User: The target is a universal stress protein from Haloplanus: MVQRMLVTALVPAAETDEAVSAARCTFDRLVGFGTREPVFESYAMFDHETVSRDRWGDWPPATRVRTEPGASLLERQWAETLTAFLDRLEQLCDALRAHSSLDLMGDAGDVRRVCAELGATEGPTIYVYDQYGLGIRHRNRLDAVLGQDEQVWIVPAEVRY
The starting nanobody, numbered sequentially, is: QVQLQESGGGLEQAGDSLRLSCAASGLTSSNRVAGWFRQAPGKEREFVAYIRFRFDFTYYTNSVKGRFTISRDNAKNTVYLQMNSLKPEDTAVYYCARGRYGVNFYPEDEYDYWGQGTQVTVSS

This is the structural model for those sequences.
Amino acid sequence: MVQRMLVTALVPAAETDEAVSAARCTFDRLVGFGTREPVFESYAMFDHETVSRDRWGDWPPATRVRTEPGASLLERQWAETLTAFLDRLEQLCDALRAHSSLDLMGDAGDVRRVCAELGATEGPTIYVYDQYGLGIRHRNRLDAVLGQDEQVWIVPAEVRY
Amino acid sequence: QVQLQESGGGLEQAGDSLRLSCAASGLTSSNRVAGWFRQAPGKEREFVAYIRFRFDFTYYTNSVKGRFTISRDNAKNTVYLQMNSLKPEDTAVYYCARGRYGVNFYPEDEYDYWGQGTQVTVSS
């Protein structure tokens, strides 16, 4: 079954076309162009008609992150990041409750796997990426990216995985 | 079999308050999230509010933030939407929805179960 999610890249750029081009490079890295291992199977940016606007909303191809609708998109994506983290945390709680201490002594593989997902910096629990394709999961890191001198743009893409 | 029933809708004046309820039957402990959606006449249904049960995470669409509060009563298996400072633009049919996973809170297809809806009308 093909899974889909809406991801965003935060990229410095002087204007819209530059932001779209920079984010395309970011998403290309995430789908494995070059020597990087693929994180996602494919992507579609909002300058293409194939993106599922009925599912994700009708977003501009790129927006300055501190203006509308860019600010609203970031707020939504950050909330999705948090709820994805909480979902994994809930799975950890369920795994701990479902197993006796003796079961976990013998095989803690499910707990180890969920812990690895909680710590992931890329993949289906990450909704915001920096220009280099590194996932943003901490408010301090997000604030640092947003506070840089260069104008930052938010660029949405539908990814498949 | 899971069934959701909204109640509490009605006609109110601008500035008034209203509390919607969504009682669930047939749900198991695996249901982790709930949402409220609304559909105004001639418009597409839109996300209003989201709650995750275990960690009390909530999220609201911008137009209702600070005015609406989603909550739950675990003992009664009921989710509420407290709607304060009502405006005419809040006029809509309100639907509750429940899901087992709820990773993405705003797409409708993330929710497994839906109520029939309750009408809220706000006059100026």

Model: All structures and binding effects here are computed, and would need experiments to confirm them.

User: Binder Pro107 rests against target Arg55 and Trp56. Is P107L bad news for binding?

Model: Yes, it is predicted to be very bad news. No reliable bound arrangement emerges. In this setting, proline's rigidity may help shape CDR3.

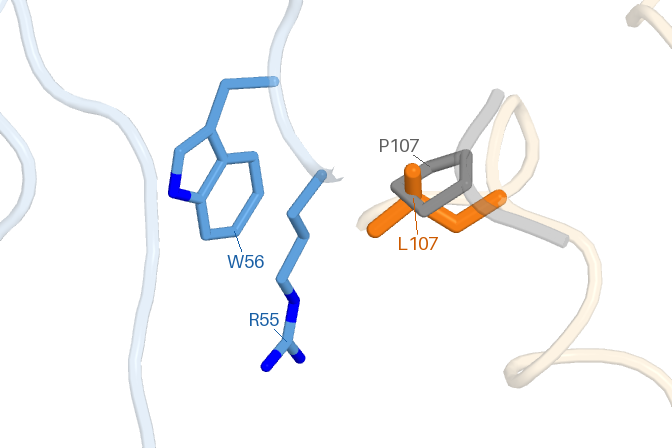
P107L, with the old side chain gray, the new one orange, and target Arg55 and Trp56 blue. These views use one predicted model apiece and draw its polar contacts as dashes; a bond that most other predictions lack is treated as absent in the text.

User: In the binder's CDR1, Asn31 has no steady contact, while Arg32 forms salt bridges with target Glu90 and Asp94. I need something at least as good as the running best. Does N31I with R32K clear that bar?

Model: Yes, it is predicted to surpass it, and both swaps carry forward. Lys32 still lies against Glu90 and pairs with Asp94, while Ile31 makes no lasting contact. The contacts don't explain the gain, and neither swap can take sole credit.

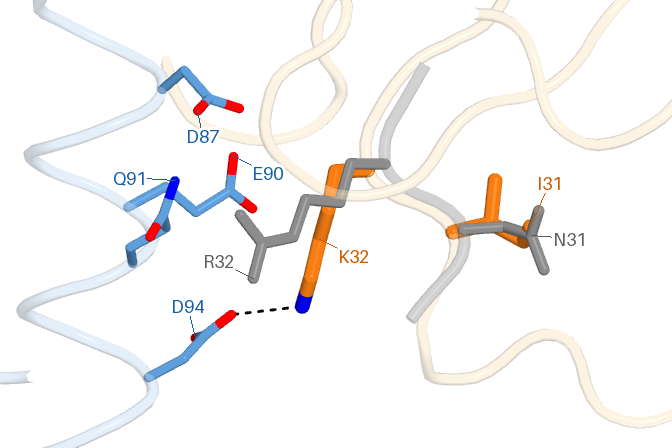
N31I and R32K, with target Asp87, Glu90, Gln91 and Asp94.

User: Binder Tyr59 lies against target Arg76 and Ala79, and binder Arg100 grazes target Asp87. Is Y59R with R100H enhancing, neutral or detrimental for affinity?

Model: Strongly detrimental, by prediction, with no convincing complex. Replacing an aromatic ring with a positive charge beside Arg76 could cause repulsion, though R100H may contribute.

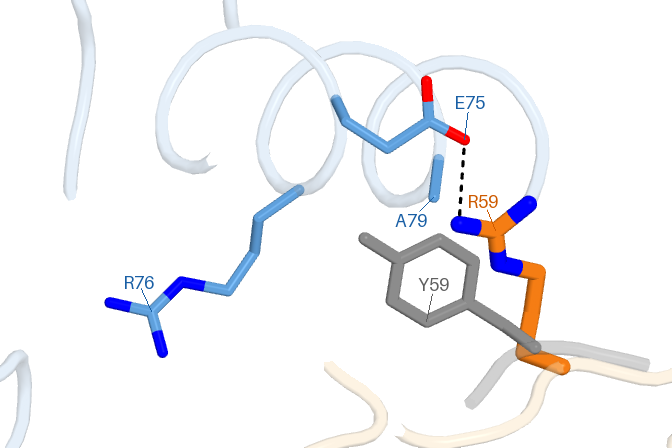
Y59R, with target Glu75, Arg76 and Ala79.

User: Binder Tyr50 brushes target Thr83, and binder Asn104 hydrogen-bonds to target Tyr127. Predict how Y50Q with N104R affects complex formation.

Model: It is predicted to be strongly disfavoured. The nanobody finds no dependable placement. Arginine may be too bulky at 104, or losing the tyrosine ring may unsettle the binding face.

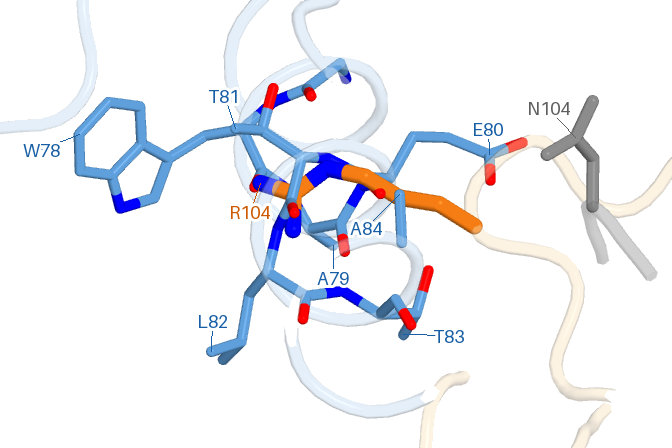
N104R laid onto the earlier design's pose, with target residues Gln77 through Ala84.

User: Binder Arg52 touches target Leu86 and pairs with Asp87 and Glu90; binder Phe55 sits against target Leu86, Leu89 and Glu90. Is R52M with F55M bad news?

Model: Yes, predicted binding is far worse, with no credible docking. Methionine can supply neither arginine's charge nor phenylalanine's flat ring, so salt bridges and hydrophobic packing probably both suffer.

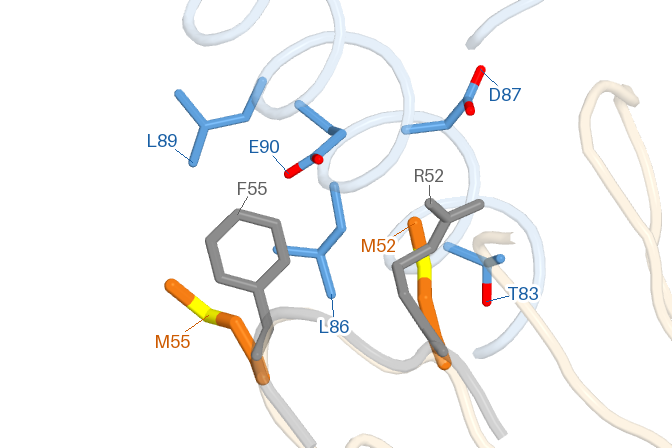
R52M and F55M, with target Leu86, Asp87, Leu89 and Glu90.

User: Does Y50N alone, at the binder tyrosine that brushes target Thr83, at least match the running best?

Model: No, it is predicted to fall far short, without a well-defined complex. So light a contact hardly explains this; the ring may support neighbouring binder residues here.

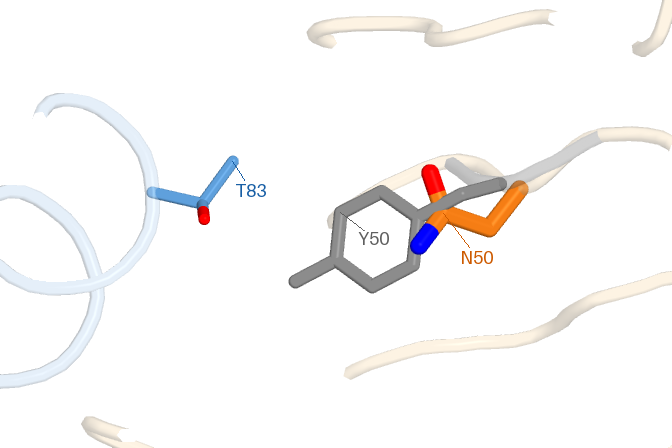
Y50N laid onto the earlier design's pose, with target Thr83.

User: Binder Tyr101, in CDR3, contacts target Glu90 and Gln91 and hydrogen-bonds to Asp94. Classify the effect of Y101R on affinity.

Model: Enhancing, by prediction, so Y101R joins the running best. Arg101 forms a salt bridge with target Asp87, despite target Arg88 nearby. Binder Asn62 and Val103 gain hydrogen bonds to target Glu75 and Thr83, while binder Arg52 and Glu110 lose their bridges to target Asp87 and Arg55. Another positive charge plausibly suits this acidic stretch of helix.

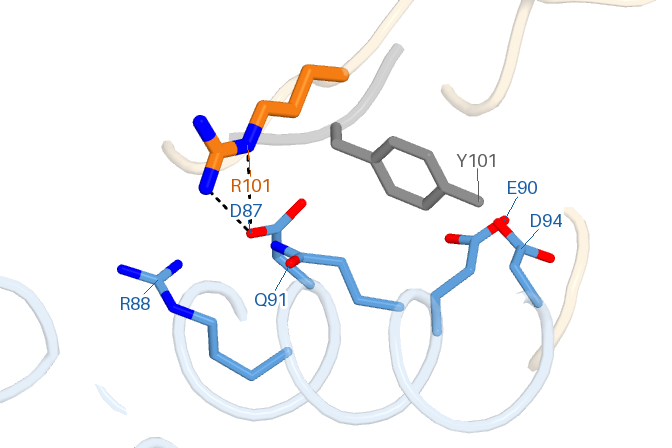
Y101R, with target Asp87, Arg88, Glu90, Gln91 and Asp94.

User: Binder Arg101 and Asp109 pair with target Asp87 and Arg55. Binder Asn104 hydrogen-bonds to target Glu80 and Tyr127, and binder Tyr106 leans on target Trp56 and Arg76. What do R101K, N104H, Y106R and D109T together do to complex formation?

Model: It is predicted to be heavily disfavoured. His104 keeps the hydrogen bonds, but Lys101 and Thr109 lose the salt bridges, and Arg106 puts a positive charge beside target Arg76. Poorer charge matching is a likely cause, though no swap is isolated.

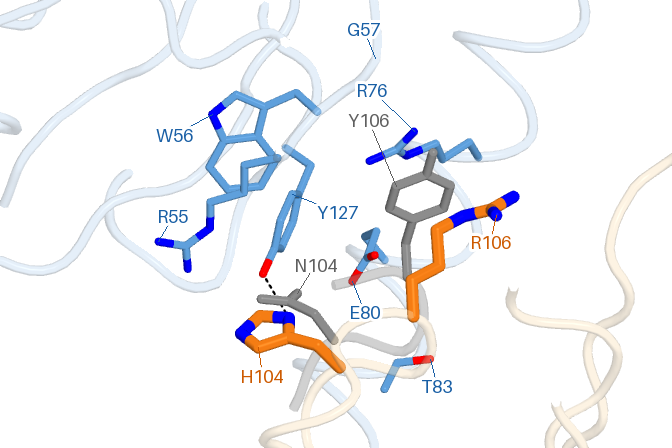
N104H and Y106R, with target Trp56, Arg76, Glu80 and Tyr127.

User: Binder Phe53 has no steady target contact, while Asn104 bonds to target Glu80 and Tyr127. Is F53L with N104G bad news?

Model: Yes, the predicted loss is large. Gly104 reaches Glu80 through its backbone but loses Tyr127, and binder Lys32 trades its bridges to target Glu90 and Asp94 for one to Asp87. The binding loops may have shifted.

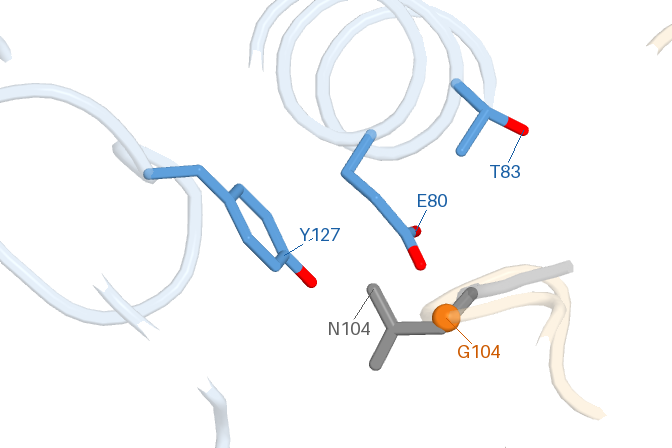
N104G, with target Glu80, Thr83 and Tyr127.

User: Binder Glu110 only skims target Arg55. Does E110K, combined with N104G at that same hydrogen-bonding asparagine, clear the bar of the running best?

Model: No, it is predicted to fall short. Lys110 has no stable contact, Gly104 scarcely reaches target Glu80, and binder Val103 loses its backbone bond to target Thr83. Weaker anchoring of CDR3 may be responsible.

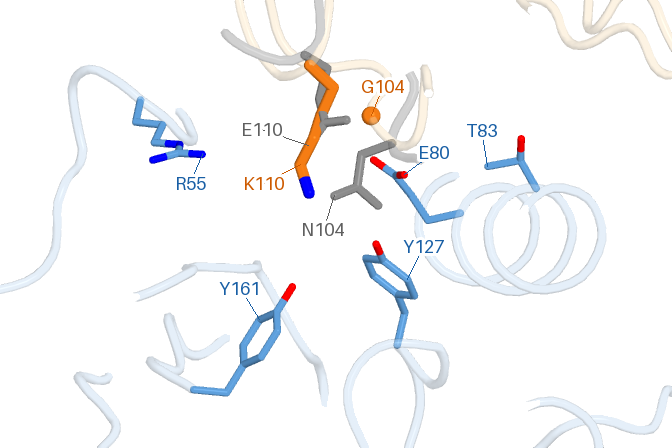
N104G and E110K, with target Arg55, Glu80, Thr83 and Tyr127.

User: Binder Arg100 now has no steady contact, and Pro107 rests on target Trp56. How would you classify R100Y with P107L?

Model: Severely detrimental to predicted affinity. No trustworthy complex appears, as with P107L alone, perhaps because CDR3 changes shape.

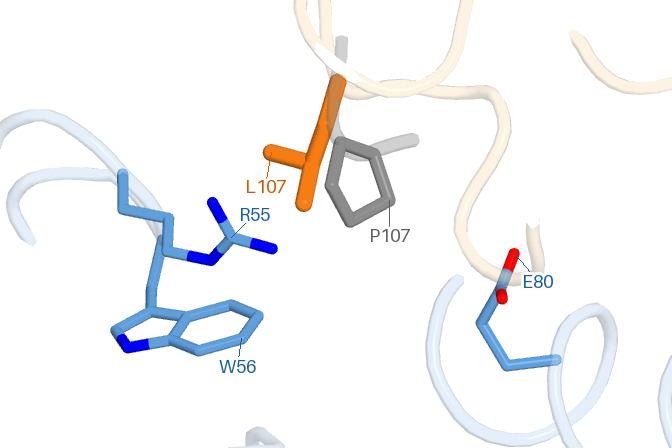
P107L, with target Arg55, Trp56 and Glu80.

User: Binder Tyr50 now presses on target Thr83, and binder Asn104 holds target Glu80 and Tyr127. Predict the outcome of Y50N with N104G.

Model: Complex formation is predicted to be strongly disfavoured, with no settled binding position. Shrinking both side chains may leave this version of the binding face poorly supported.

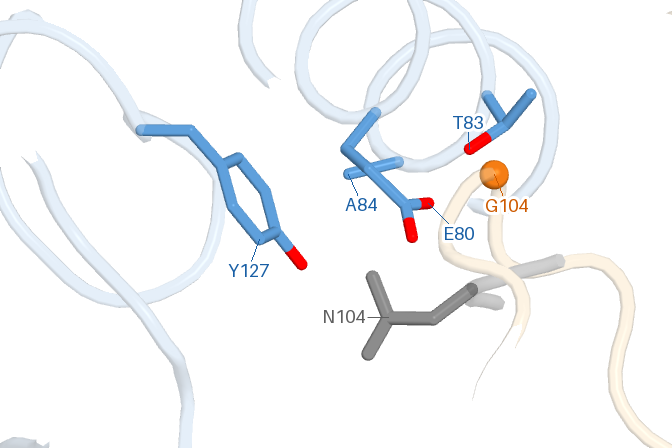
N104G laid onto the earlier design's pose, with target Glu80, Thr83, Ala84 and Tyr127.

User: Is Y50N with E110K bad news, given that binder Tyr50 meets target Thr83 and binder Glu110 grazes target Arg55?

Model: Yes, very bad news for predicted binding. There is no reliable structure to interpret, but the result resembles Y50N alone, so that swap may be enough to account for it.

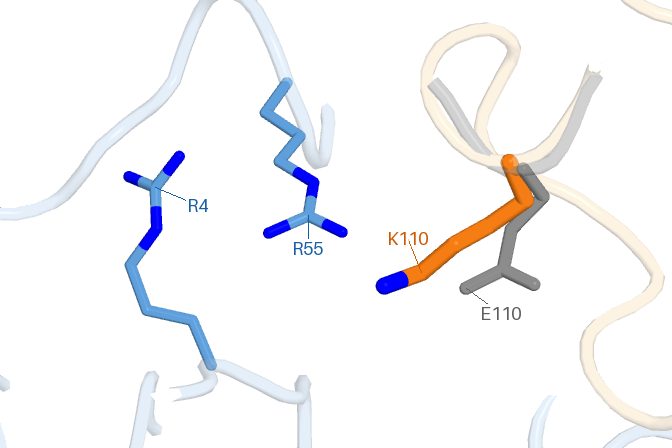
E110K laid onto the earlier design's pose, with target Arg4 and Arg55.

User: Does N104G by itself, replacing the binder side chain that bonds to target Glu80 and Tyr127, measure up to the running best?

Model: No, predicted binding is weaker. Gly104 only brushes those residues, and binder Val103 moves its backbone bond from target Thr83 to Ala84. Lost hydrogen bonds and added flexibility are plausible costs. The drop is larger with F53L included, suggesting that swap adds its own penalty there.

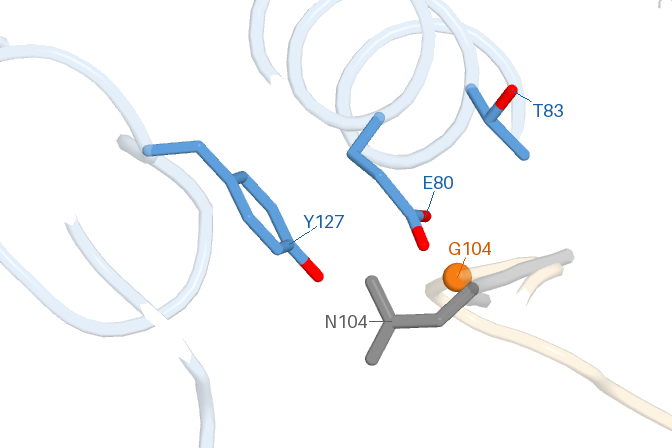
N104G, with target Glu80, Thr83 and Tyr127.

User: Classify R100Y with N104G, changing the binder's non-contacting Arg100 along with the asparagine that holds target Glu80 and Tyr127.

Model: Highly detrimental in the prediction. Gly104 makes only glancing contact with Glu80, and Tyr100 has no steady target partner. The loss exceeds that of N104G alone, so Arg100 may help indirectly, through loop shape or charge.

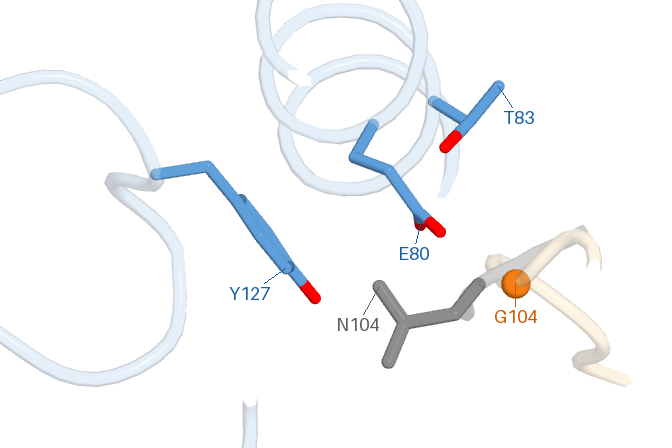
N104G, shown with target Glu80, Thr83 and Tyr127.

User: In the binder, Tyr50 meets target Thr83, Phe53 has no steady partner, Asn104 bonds to target Glu80 and Tyr127, and Pro107 rests on target Trp56. Predict complex formation with Y50N, F53L, N104G and P107L together.

Model: It is predicted to be favoured, and this design becomes the running best. Asn50 and Leu53 make no lasting contact, Gly104 bonds to Glu80 through its backbone, and Leu107 lies against target Arg55. Binder Arg52 gains a hydrogen bond to target Thr83 and regains its bridge to Asp87, while binder Phe57 reaches target Ala79.

Y50N, N104G and P107L each hurt when tried alone, so the swaps appear to depend on one another. Perhaps a more flexible CDR3 settles differently once the bulky Tyr50 is gone.

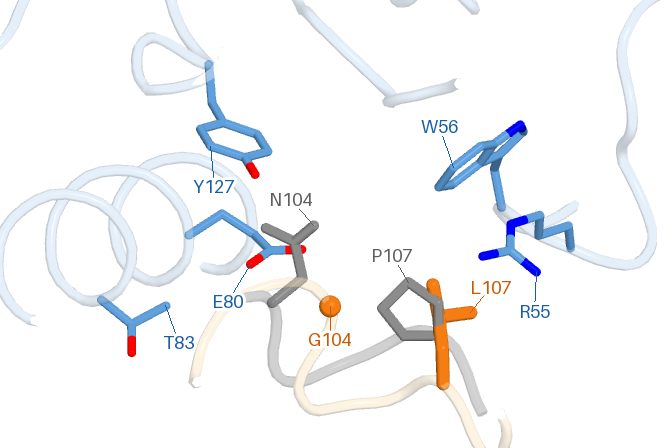
N104G and P107L, with target Arg55, Trp56, Glu80, Thr83 and Tyr127.

User: Binder Asp109 forms a salt bridge with target Arg55. Is D109E bad news?

Model: No, it is predicted to be neither good nor bad, and the running best keeps Asp109. Glu109 makes the same bridge, suggesting that either length of acidic side chain serves.

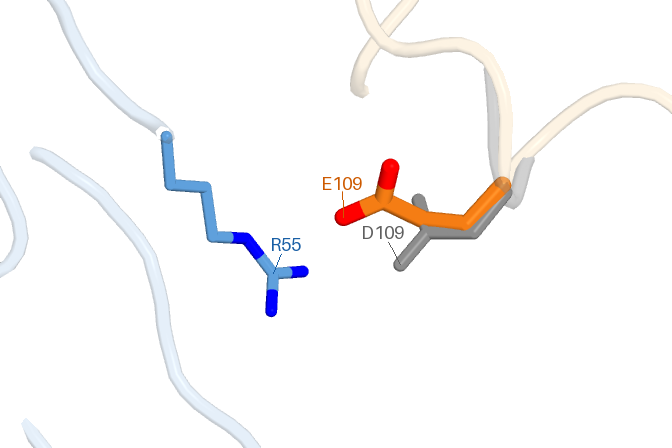
D109E, with target Arg55.

User: Which design is best overall?

Model: The one carrying N31I, R32K, Y50N, F53L, Y101R, N104G and P107L, which has a confidently modelled interface and is predicted to bind far better than the start: QVQLQESGGGLEQAGDSLRLSCAASGLTSSIKVAGWFRQAPGKEREFVANIRLRFDFTYYTNSVKGRFTISRDNAKNTVYLQMNSLKPEDTAVYYCARGRRGVGFYLEDEYDYWGQGTQVTVSS

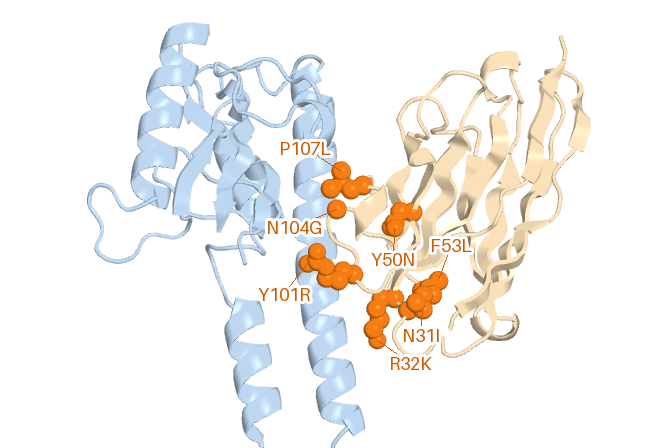
The final complex, with the target pale blue, the binder pale orange and side chains that differ from the start as orange spheres.

User: What does this target want from a binder?

Model: The predictions favour positive side chains at binder positions 32, 52, 54 and 101, facing the acidic helix surface of target Asp87, Glu90 and Asp94. They also favour keeping aromatic rings along that helix: binder Phe55 and Phe57 cover target Leu82, Leu86 and Leu89, while binder Tyr59, Phe105 and Tyr106 gather around target Arg76. The backbone of binder residues 102 to 104 hydrogen-bonds to target Glu80, Thr83 and Asp87. At the edges, an acid at binder 109 pairs with target Arg55, and binder Lys65 with target Glu75.

Designs that put arginine beside target Arg76, or remove binder Arg52 and Phe55 together, fare poorly, as do those replacing binder Arg100. Binder Asn50, Leu53, Gly104 and Leu107 are favoured as a set, and every partial set tried is predicted to weaken binding.